The target was a bacterial Peptidase M15A C-terminal domain-containing protein.

Target sequence: MSLDLSQNLSPNFKLIEFVVSQTAERRGIDNTPQQLEIDRLKILCETILEPARAALGSLRISSGYRCPELNSAIGGAKHSAHMQGYAADVIPLHVSRIEFAKWVARNAQFDQIILEFGTPGEPAWIHVSCDPRFRKQILRTAHGGYEFATL

Starting nanobody, numbered sequentially along the chain: EVQLVESGGGVVQPGGSLRLSCAASGFTFDRYVMTWYRQAAGIERELIASIVYFGDSYYVDSVKGRFTISRDNSENTMYLQMNSLRAEDTGLYYCAARNLFITGPRRERKYWGQGTLVTVSS

Co-folded model of the target and the binder:
């Protein structure tokens, strides 16, 4: 029996938004999460994404759960929170990516916020994670990896 | 009123085991992350293990494989099973609780227990 991708993780977010991947489709990779990763995605939705959506408007998920094979295929970090189900890459539709990152930093309980790629004032997306370390790290991409950033 | 009470500390030889308990009252576990912290003399408290309400857990590297955090929701009690104890594990062990579902300025407030002492000595 296959997993119901149309199920809600939270009032405004469905599982499919976090698992769909063009790379997985092109390469025949099965990006199906287990129940543990689904439970973690529910935490991410309820504790970060839903409050942010209520405050800032609609959010698009460009990447969510990545199985190990998918994470490797896209060049993701070996210990990526995406593989755990605790992270998503977010593009807000009605506010700037920096405004979204600032809101999360000031209002939510998070482990990492990463301003990924793009230009100095406009990252390509915002990576957010909520694994239970709750380190409150704010990072951006830099030459050779990541560096701490200020919001 | 949230209250946390730790128990189970004591004196043990290196290689020994202890099981700590953290009994909670004033709330149920269903919205909280529960955490064990350790404090050695002269050092700030450090997080060593945490568990969320559905049972997922995290450990710092220095205790991974030796310590196991668990919970019994029917007893509102969290446990820390500590095996293969080392002198470096000596310290006060505190439990803490944080409501995972709070946003805004009070999102990081924690409730703390009073601590239970673990001494690992040869």
């Amino acid at each position: 029996m296959s997993l119901d991708l149309s199920q809600n993780l939270s009032p405004n977010f469905k599982l499919i938004e976090f698992v769909v991947s063009q790379t997985a489709e092109r390469r025949g990779i099965d990006n199906t999460p287990q129940q543990l990763e689904i439970d973690r995605l529910k935490i991410l939705c309820e504790t970060i994404l839903e409050p942010a959506r209520a405050a800032l408007g609609s959010l698009r998920i460009s990447s969510g759960y990545r199985c190990p094979e998918l994470n490797s295929a896209i060049g993701g970090a070996k210990h990526s929170a995406h593989m755990q189900g605790y992270a998503a890459d977010v593009i807000p539709l009605h506010v700037s990516r920096i405004e979204f990152a600032k809101w999360v930093a000031r209002n939510a309980q998070f482990d990492q916020i990463i301003l990924e790629f793009g230009t100095p004032g406009e990252p390509a997306w915002i990576h957010v994670s909520c694994d239970p370390r709750f380190r409150k790290q704010i990072l951006r991409t830099a030459h050779g990896g990541y560096e701490f950033a200020t919001l | 009123e949230v209250q946390l009470v730790e128990s189970g500390g004591g004196v043990v030889q290196p290689g020994g085991s202890l099981r700590l308990s953290c009994a909670a009252s004033g709330f149920t576990f269903d919205r909280y992350v529960m955490t064990w912290y350790r404090q050695a003399a002269g050092i700030e408290r450090e997080l060593i293990a945490s568990i969320v309400y559905f049972g997922d857990s995290y450990y710092v590297d220095s205790v991974k494989g030796r310590f196991t955090i668990s919970r019994d929701n029917s007893e509102n009690t969290m446990y820390l099973q500590m095996n293969s104890l080392r002198a470096e594990d000596t310290g006060l062990y505190y439990c803490a609780a944080r409501n995972l579902f709070i946003t805004g300025p009070r999102r990081e407030r924690k409730y703390w227990g009073q601590g239970t002492l673990v001494t690992v000595s040869s």

All structures and binding effects described here came from computation, not measurement.

The first mutant carried S50->D in CDR2, where the serine only grazed target P132. Predicted binding was greatly reduced, and no reliable pose emerged. A carboxylate beside a nonpolar proline may have lost water without finding a partner. The starting design remained the incumbent.

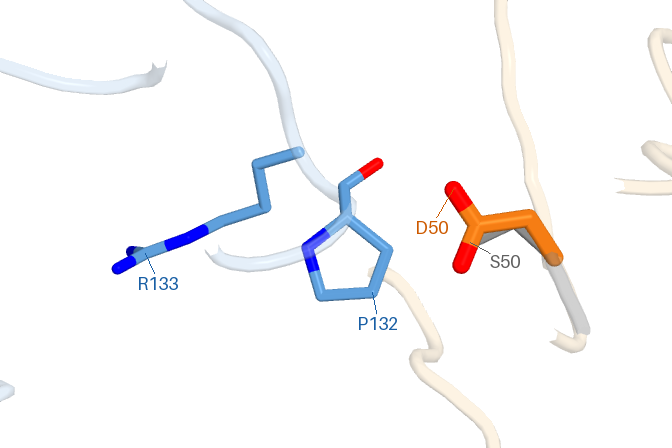
S50->D overlaid on the incumbent's pose near target P132 and R133, with the old side chain gray, the new one orange and target residues blue. In every panel, a dashed line is a polar contact in that particular model; a bond that most other predictions lack is treated as absent in the text.

D56->H was paired with R107->Y. In CDR2, D56 formed a salt bridge with target R40, hydrogen-bonded to Y86 and touched L36. In CDR3, R107 lay along target residues 106 to 109, hydrogen-bonding to the backbone of A105, R106 and A108 and making a backbone hydrogen bond with Q109. The mutant was far inferior by the score. It could not be placed with confidence, and disrupting either polar network could have been responsible.

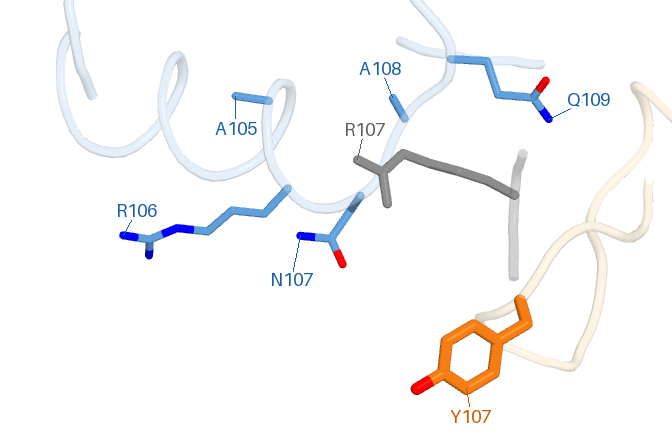
R107->Y overlaid on the incumbent's pose beside target A105 through Q109.

V52->A and F54->L shortened CDR2 side chains that rested, respectively, on target P132 and on target helix residues D39, R40 and I43. This mutant was predicted to bind much worse. Its pose was uncertain, so lost nonpolar contact was only a plausible cause.

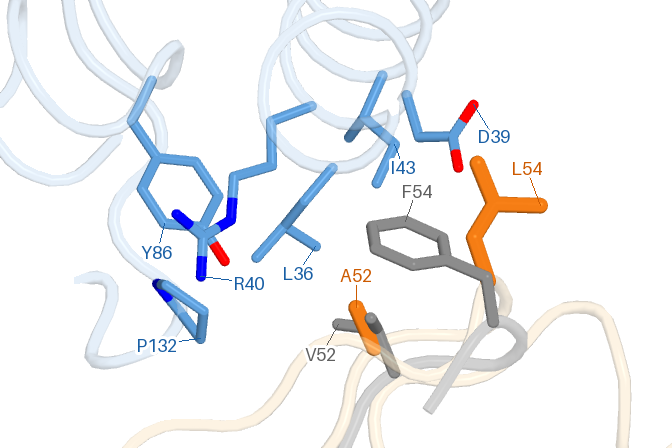
V52->A and F54->L with target D39, R40, I43 and P132.

Next came F101->L and K110->L. The CDR3 phenylalanine lay against target E46 and T47, while the lysine had no lasting target contact. Predicted binding was essentially unchanged, and neither substitution was kept. L101 only brushed the same residues, suggesting that the ring's packing contributed little in this background.

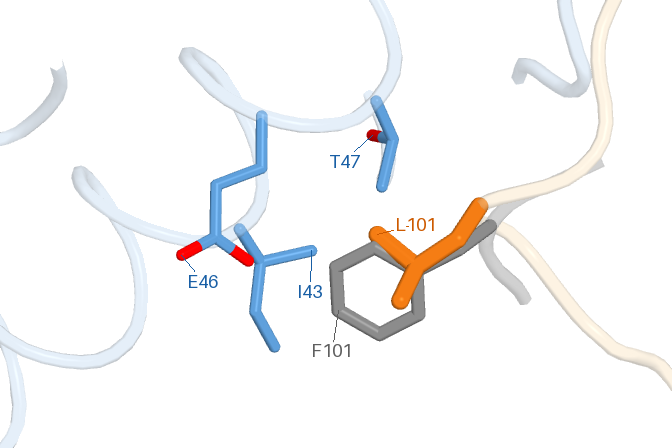
F101->L beside target I43, E46 and T47.

Y58->D and L100->N replaced a CDR2 tyrosine that contacted target P132 and R133 and a CDR3 leucine that contacted target I43 and F134. By the score, the result was far inferior. No dependable complex was modelled, perhaps because small polar groups were poor partners for these largely nonpolar surfaces.

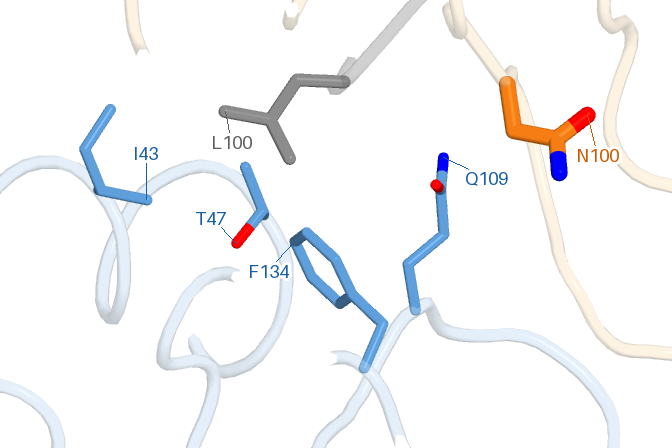
L100->N overlaid on the incumbent's pose among target I43, T47, Q109 and F134.

D56->Q neutralized the binder's partner for target R40 and Y86, while I102->E added a charge at a CDR3 position with a backbone hydrogen bond to target Q109. Predicted binding was sharply reduced. Loss of the salt bridge was a reasonable explanation, though there was no trustworthy pose to check it against.

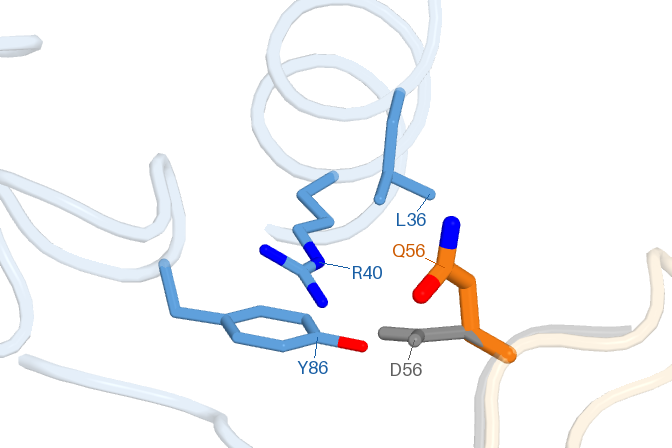
D56->Q overlaid on the incumbent's pose near target L36, R40 and Y86.

R98->Q and T103->N both fell in CDR3. R98 hydrogen-bonded to target Q109 and leaned on it and F134, and T103 touched target P51. The pair was predicted to bind far worse and left the binding mode unresolved. Glutamine's shorter reach or the loss of threonine's methyl group might have mattered.

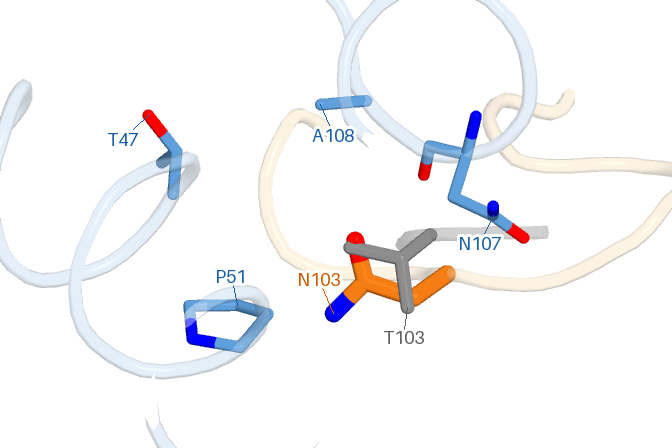
T103->N with target T47, P51, N107 and A108.

Y58->M and I102->N altered the ring over target P132 and R133 and a residue with a backbone hydrogen bond to target Q109. The mutant scored as greatly inferior to the incumbent. With no credible pose, the contacts offered no explanation.

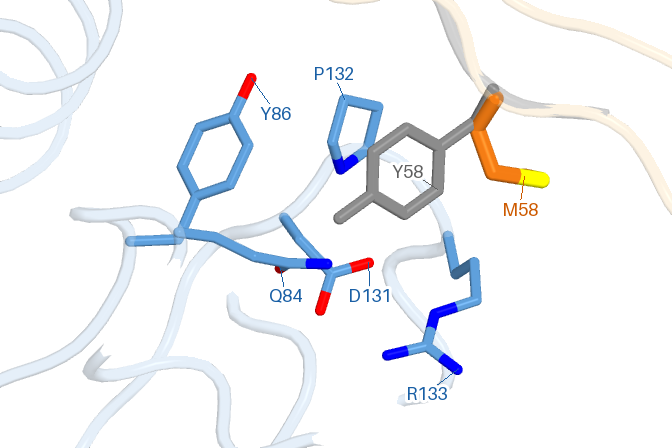
Y58->M overlaid on the incumbent's pose near target Y86, P132 and R133.

V52->I and Y53->H changed CDR2 neighbors that touched target P132 and I43, respectively. Predicted binding was improved, and this mutant became the incumbent. H53 kept the contact with target I43, I52 only skimmed target Y86, and binder F101 now reached I43 as well. A small repacking around that helix may have helped, but neither substitution could be credited alone.

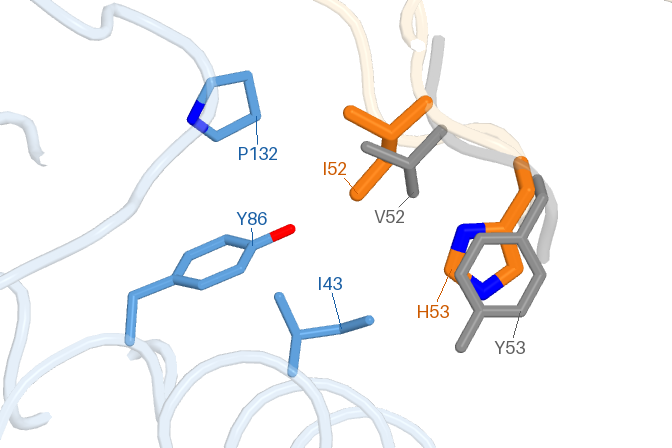
V52->I and Y53->H with target I43, Y86 and P132.

On that background, I52->Y was combined with R107->Y, replacing the light contact with target Y86 and the arginine bonded to the target backbone at A105, R106 and A108. The mutant was predicted to bind worse. Y52 nestled against target I43, Y86, P132 and F134 and hydrogen-bonded to the backbone of C130, but Y107 held no stable contact. Binder V33 and R98 gained packing on target F134, while binder H53 and L100 lost target I43. The added packing probably failed to repay these losses and the arginine's hydrogen bonds.

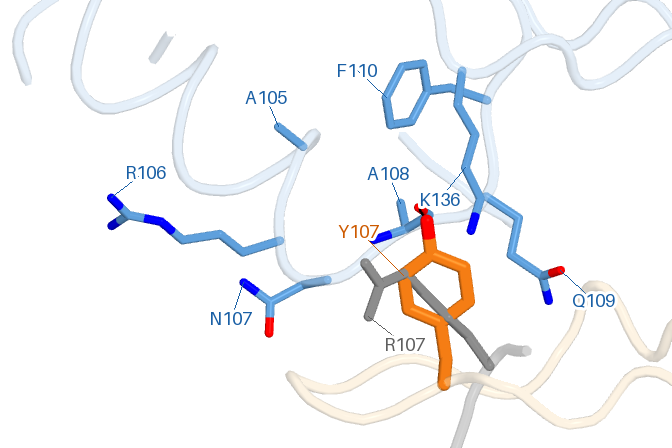
R107->Y beside target A105 through F110 and K136.

R98->F and G104->N replaced an arginine hydrogen-bonded to target Q109 and a CDR3 glycine whose backbone bonded to that of target N107. Predicted binding was reduced. F98 lay against target Q109 and F134, but the arginine's hydrogen bond was gone, N104 had no persistent contact, and binder N99 lost its backbone bond to Q109. New nonpolar contact apparently did not compensate for the loop's lost hydrogen bonds.

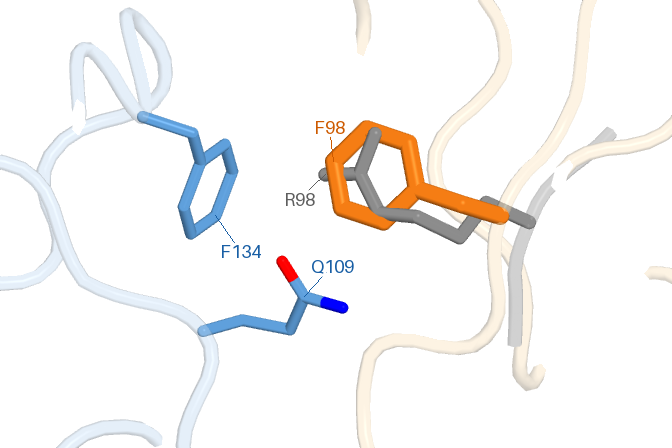
R98->F with target Q109 and F134.

S50->G and I52->S trimmed residues that lightly touched target P132 and Y86, respectively. By the score this mutant was far inferior, and its placement was unreliable. Since the old contacts were slight, these side chains may have mattered more for supporting the shape of CDR2.

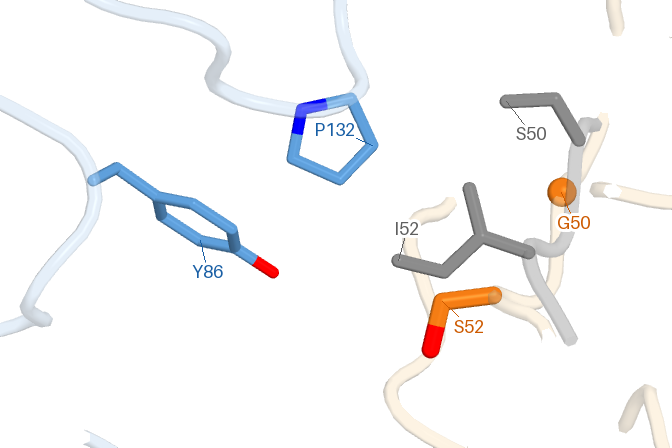
S50->G and I52->S near target Y86 and P132.

L100->F came with G104->I. L100 sat against target I43, T47 and F134 and made a backbone hydrogen bond to Q109, while G104 bonded to the backbone of target N107. Much worse binding was predicted, with no convincing pose. The ring may have crowded its site, or isoleucine may have resisted a backbone shape that glycine allowed.

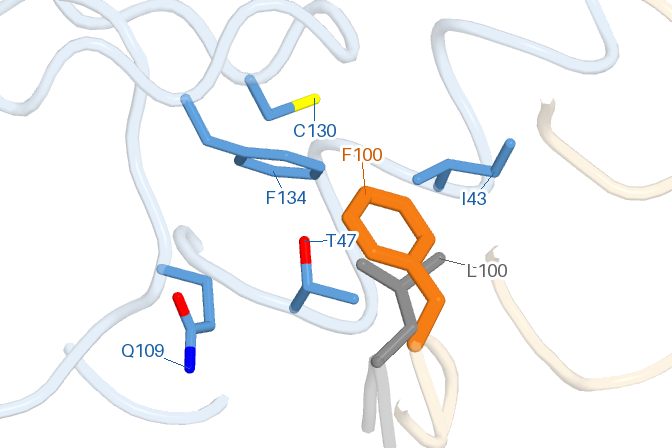
L100->F among target I43, T47, Q109 and F134.

Y58->V was made alone, at the position resting on target P132 and R133. The mutant was superior by the score and took over as incumbent. Valine touched the same residues, so the contacts did not explain the gain, but the ring was evidently dispensable. A compact, beta-branched side chain may have suited the local strand.

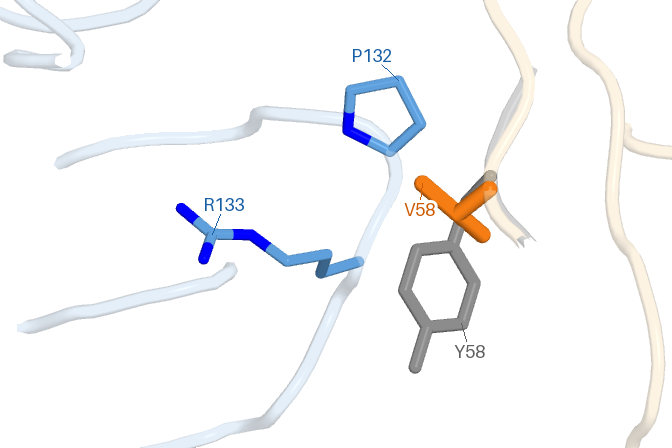
Y58->V against target P132 and R133.

I52->L reshaped a side chain that now contacted target P132, and R107->G removed the one bonded to the target backbone at A105, R106 and A108. Predicted binding was severely reduced, and no pose could be trusted. Losing the arginine's hydrogen bonds was a likely cause, although leucine's different branching could have contributed.

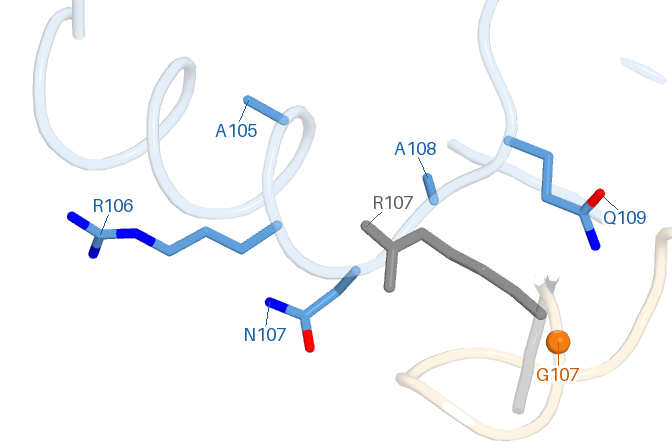
R107->G beside target A105 through Q109.

D56->S and N99->R changed the aspartate that engaged target R40 and Y86 and a CDR3 asparagine with a backbone hydrogen bond to target Q109. This combination was predicted to bind far worse. No well-defined complex resulted, consistent with a need for the salt bridge, though the added arginine was also suspect.

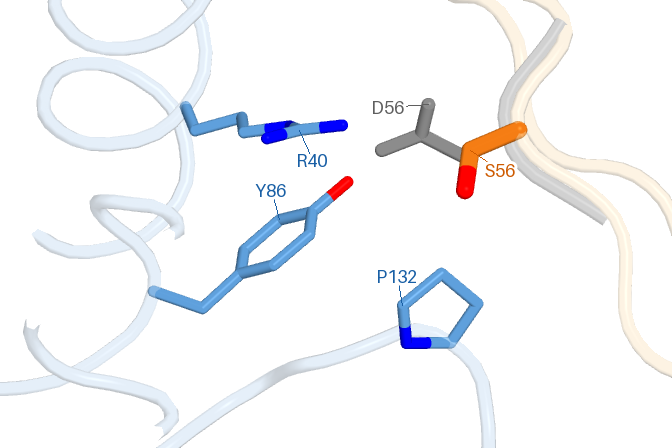
D56->S overlaid on the incumbent's pose near target R40, Y86 and P132.

F54->I and F101->Y both faced the target's helical surface, where F54 touched L36, R40 and I43, and F101 touched I43, E46 and T47. Predicted binding was greatly improved, and both substitutions passed into the incumbent. I54 settled against target D39 and I43, Y101 stayed on target E46 and T47, and binder L100 lost its contact with I43. Isoleucine may have fitted the helix more neatly, and tyrosine's hydroxyl may have suited its polar surroundings. The contacts did not account for so large a gain or show which substitution supplied it.

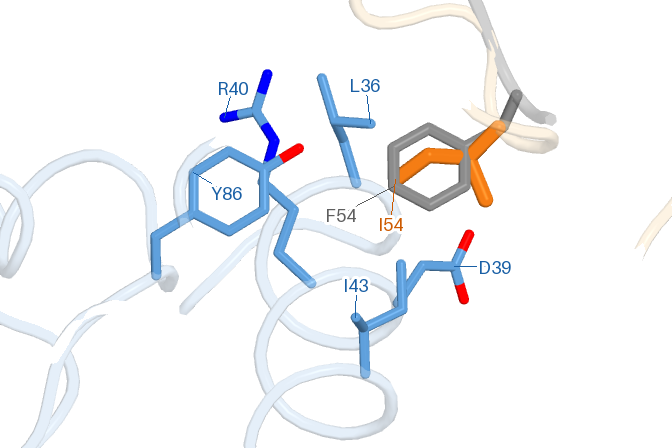
F54->I with target L36, D39, R40 and I43.

I52->V and R98->T shortened the residues that touched target P132 and hydrogen-bonded to target Q109, respectively. The mutant proved far inferior by the score. V52 contacted target I43 and P132, but T98 scarcely reached Q109, and binder N99, L100 and I102 all lost their backbone hydrogen bonds to it. New contacts from binder V33 to target F134 and from binder Y101 to target E46 did not offset this. The pattern suggested that R98 helped hold CDR3 against Q109, although the valine's effect was not separated.

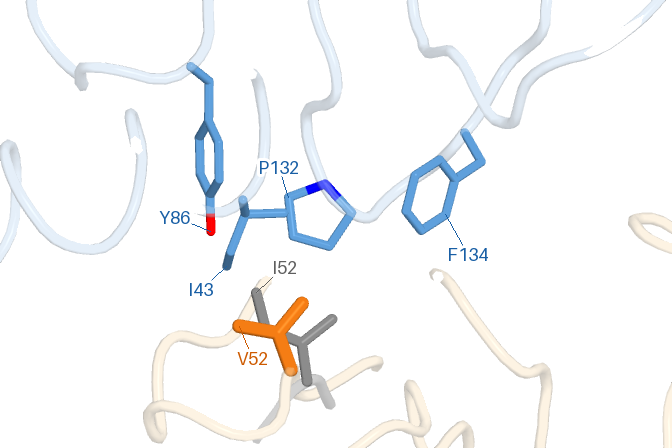
I52->V among target I43, Y86, P132 and F134.

The best design overall carried V52->I, Y53->H, F54->I, Y58->V and F101->Y. It was predicted to bind far better than the start, with a confidently modelled interface.

Its sequence: EVQLVESGGGVVQPGGSLRLSCAASGFTFDRYVMTWYRQAAGIERELIASIIHIGDSVYVDSVKGRFTISRDNSENTMYLQMNSLRAEDTGLYYCAARNLYITGPRRERKYWGQGTLVTVSS

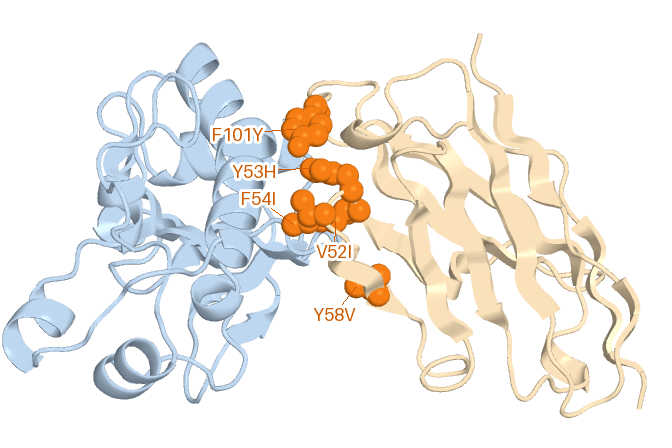
The whole final complex, with the target pale blue, the binder pale orange and side chains that differ from the start as orange spheres.

The predictions favored a binder whose CDR3 was hydrogen-bonded along target A105 through Q109. Binder R107 engaged the target backbone, R98 bonded to target Q109, positions 99, 100 and 102 made backbone bonds to that same glutamine, and G104 paired with target N107. In CDR2, an aspartate at 56 complemented target R40 and Y86. Every mutant that replaced binder D56, R98, G104 or R107 was predicted to bind worse, although each also carried a second substitution.

Around these polar anchors, the predictions favored moderately sized side chains on the binder: isoleucine at 52 and valine at 58 against target P132, histidine at 53 and isoleucine at 54 against target I43, leucine at 100 against target T47 and F134, and threonine at 103 against target P51. Position 101, beside target E46 and T47, tolerated leucine and held tyrosine in the best design. Only the benefit of V58 was shown in isolation. The predictions argued against aspartate at binder position 50 and, less directly, against very small residues at 52, polar or bulkier ones at 100, and extra aromatic packing bought at the expense of CDR3's hydrogen bonds.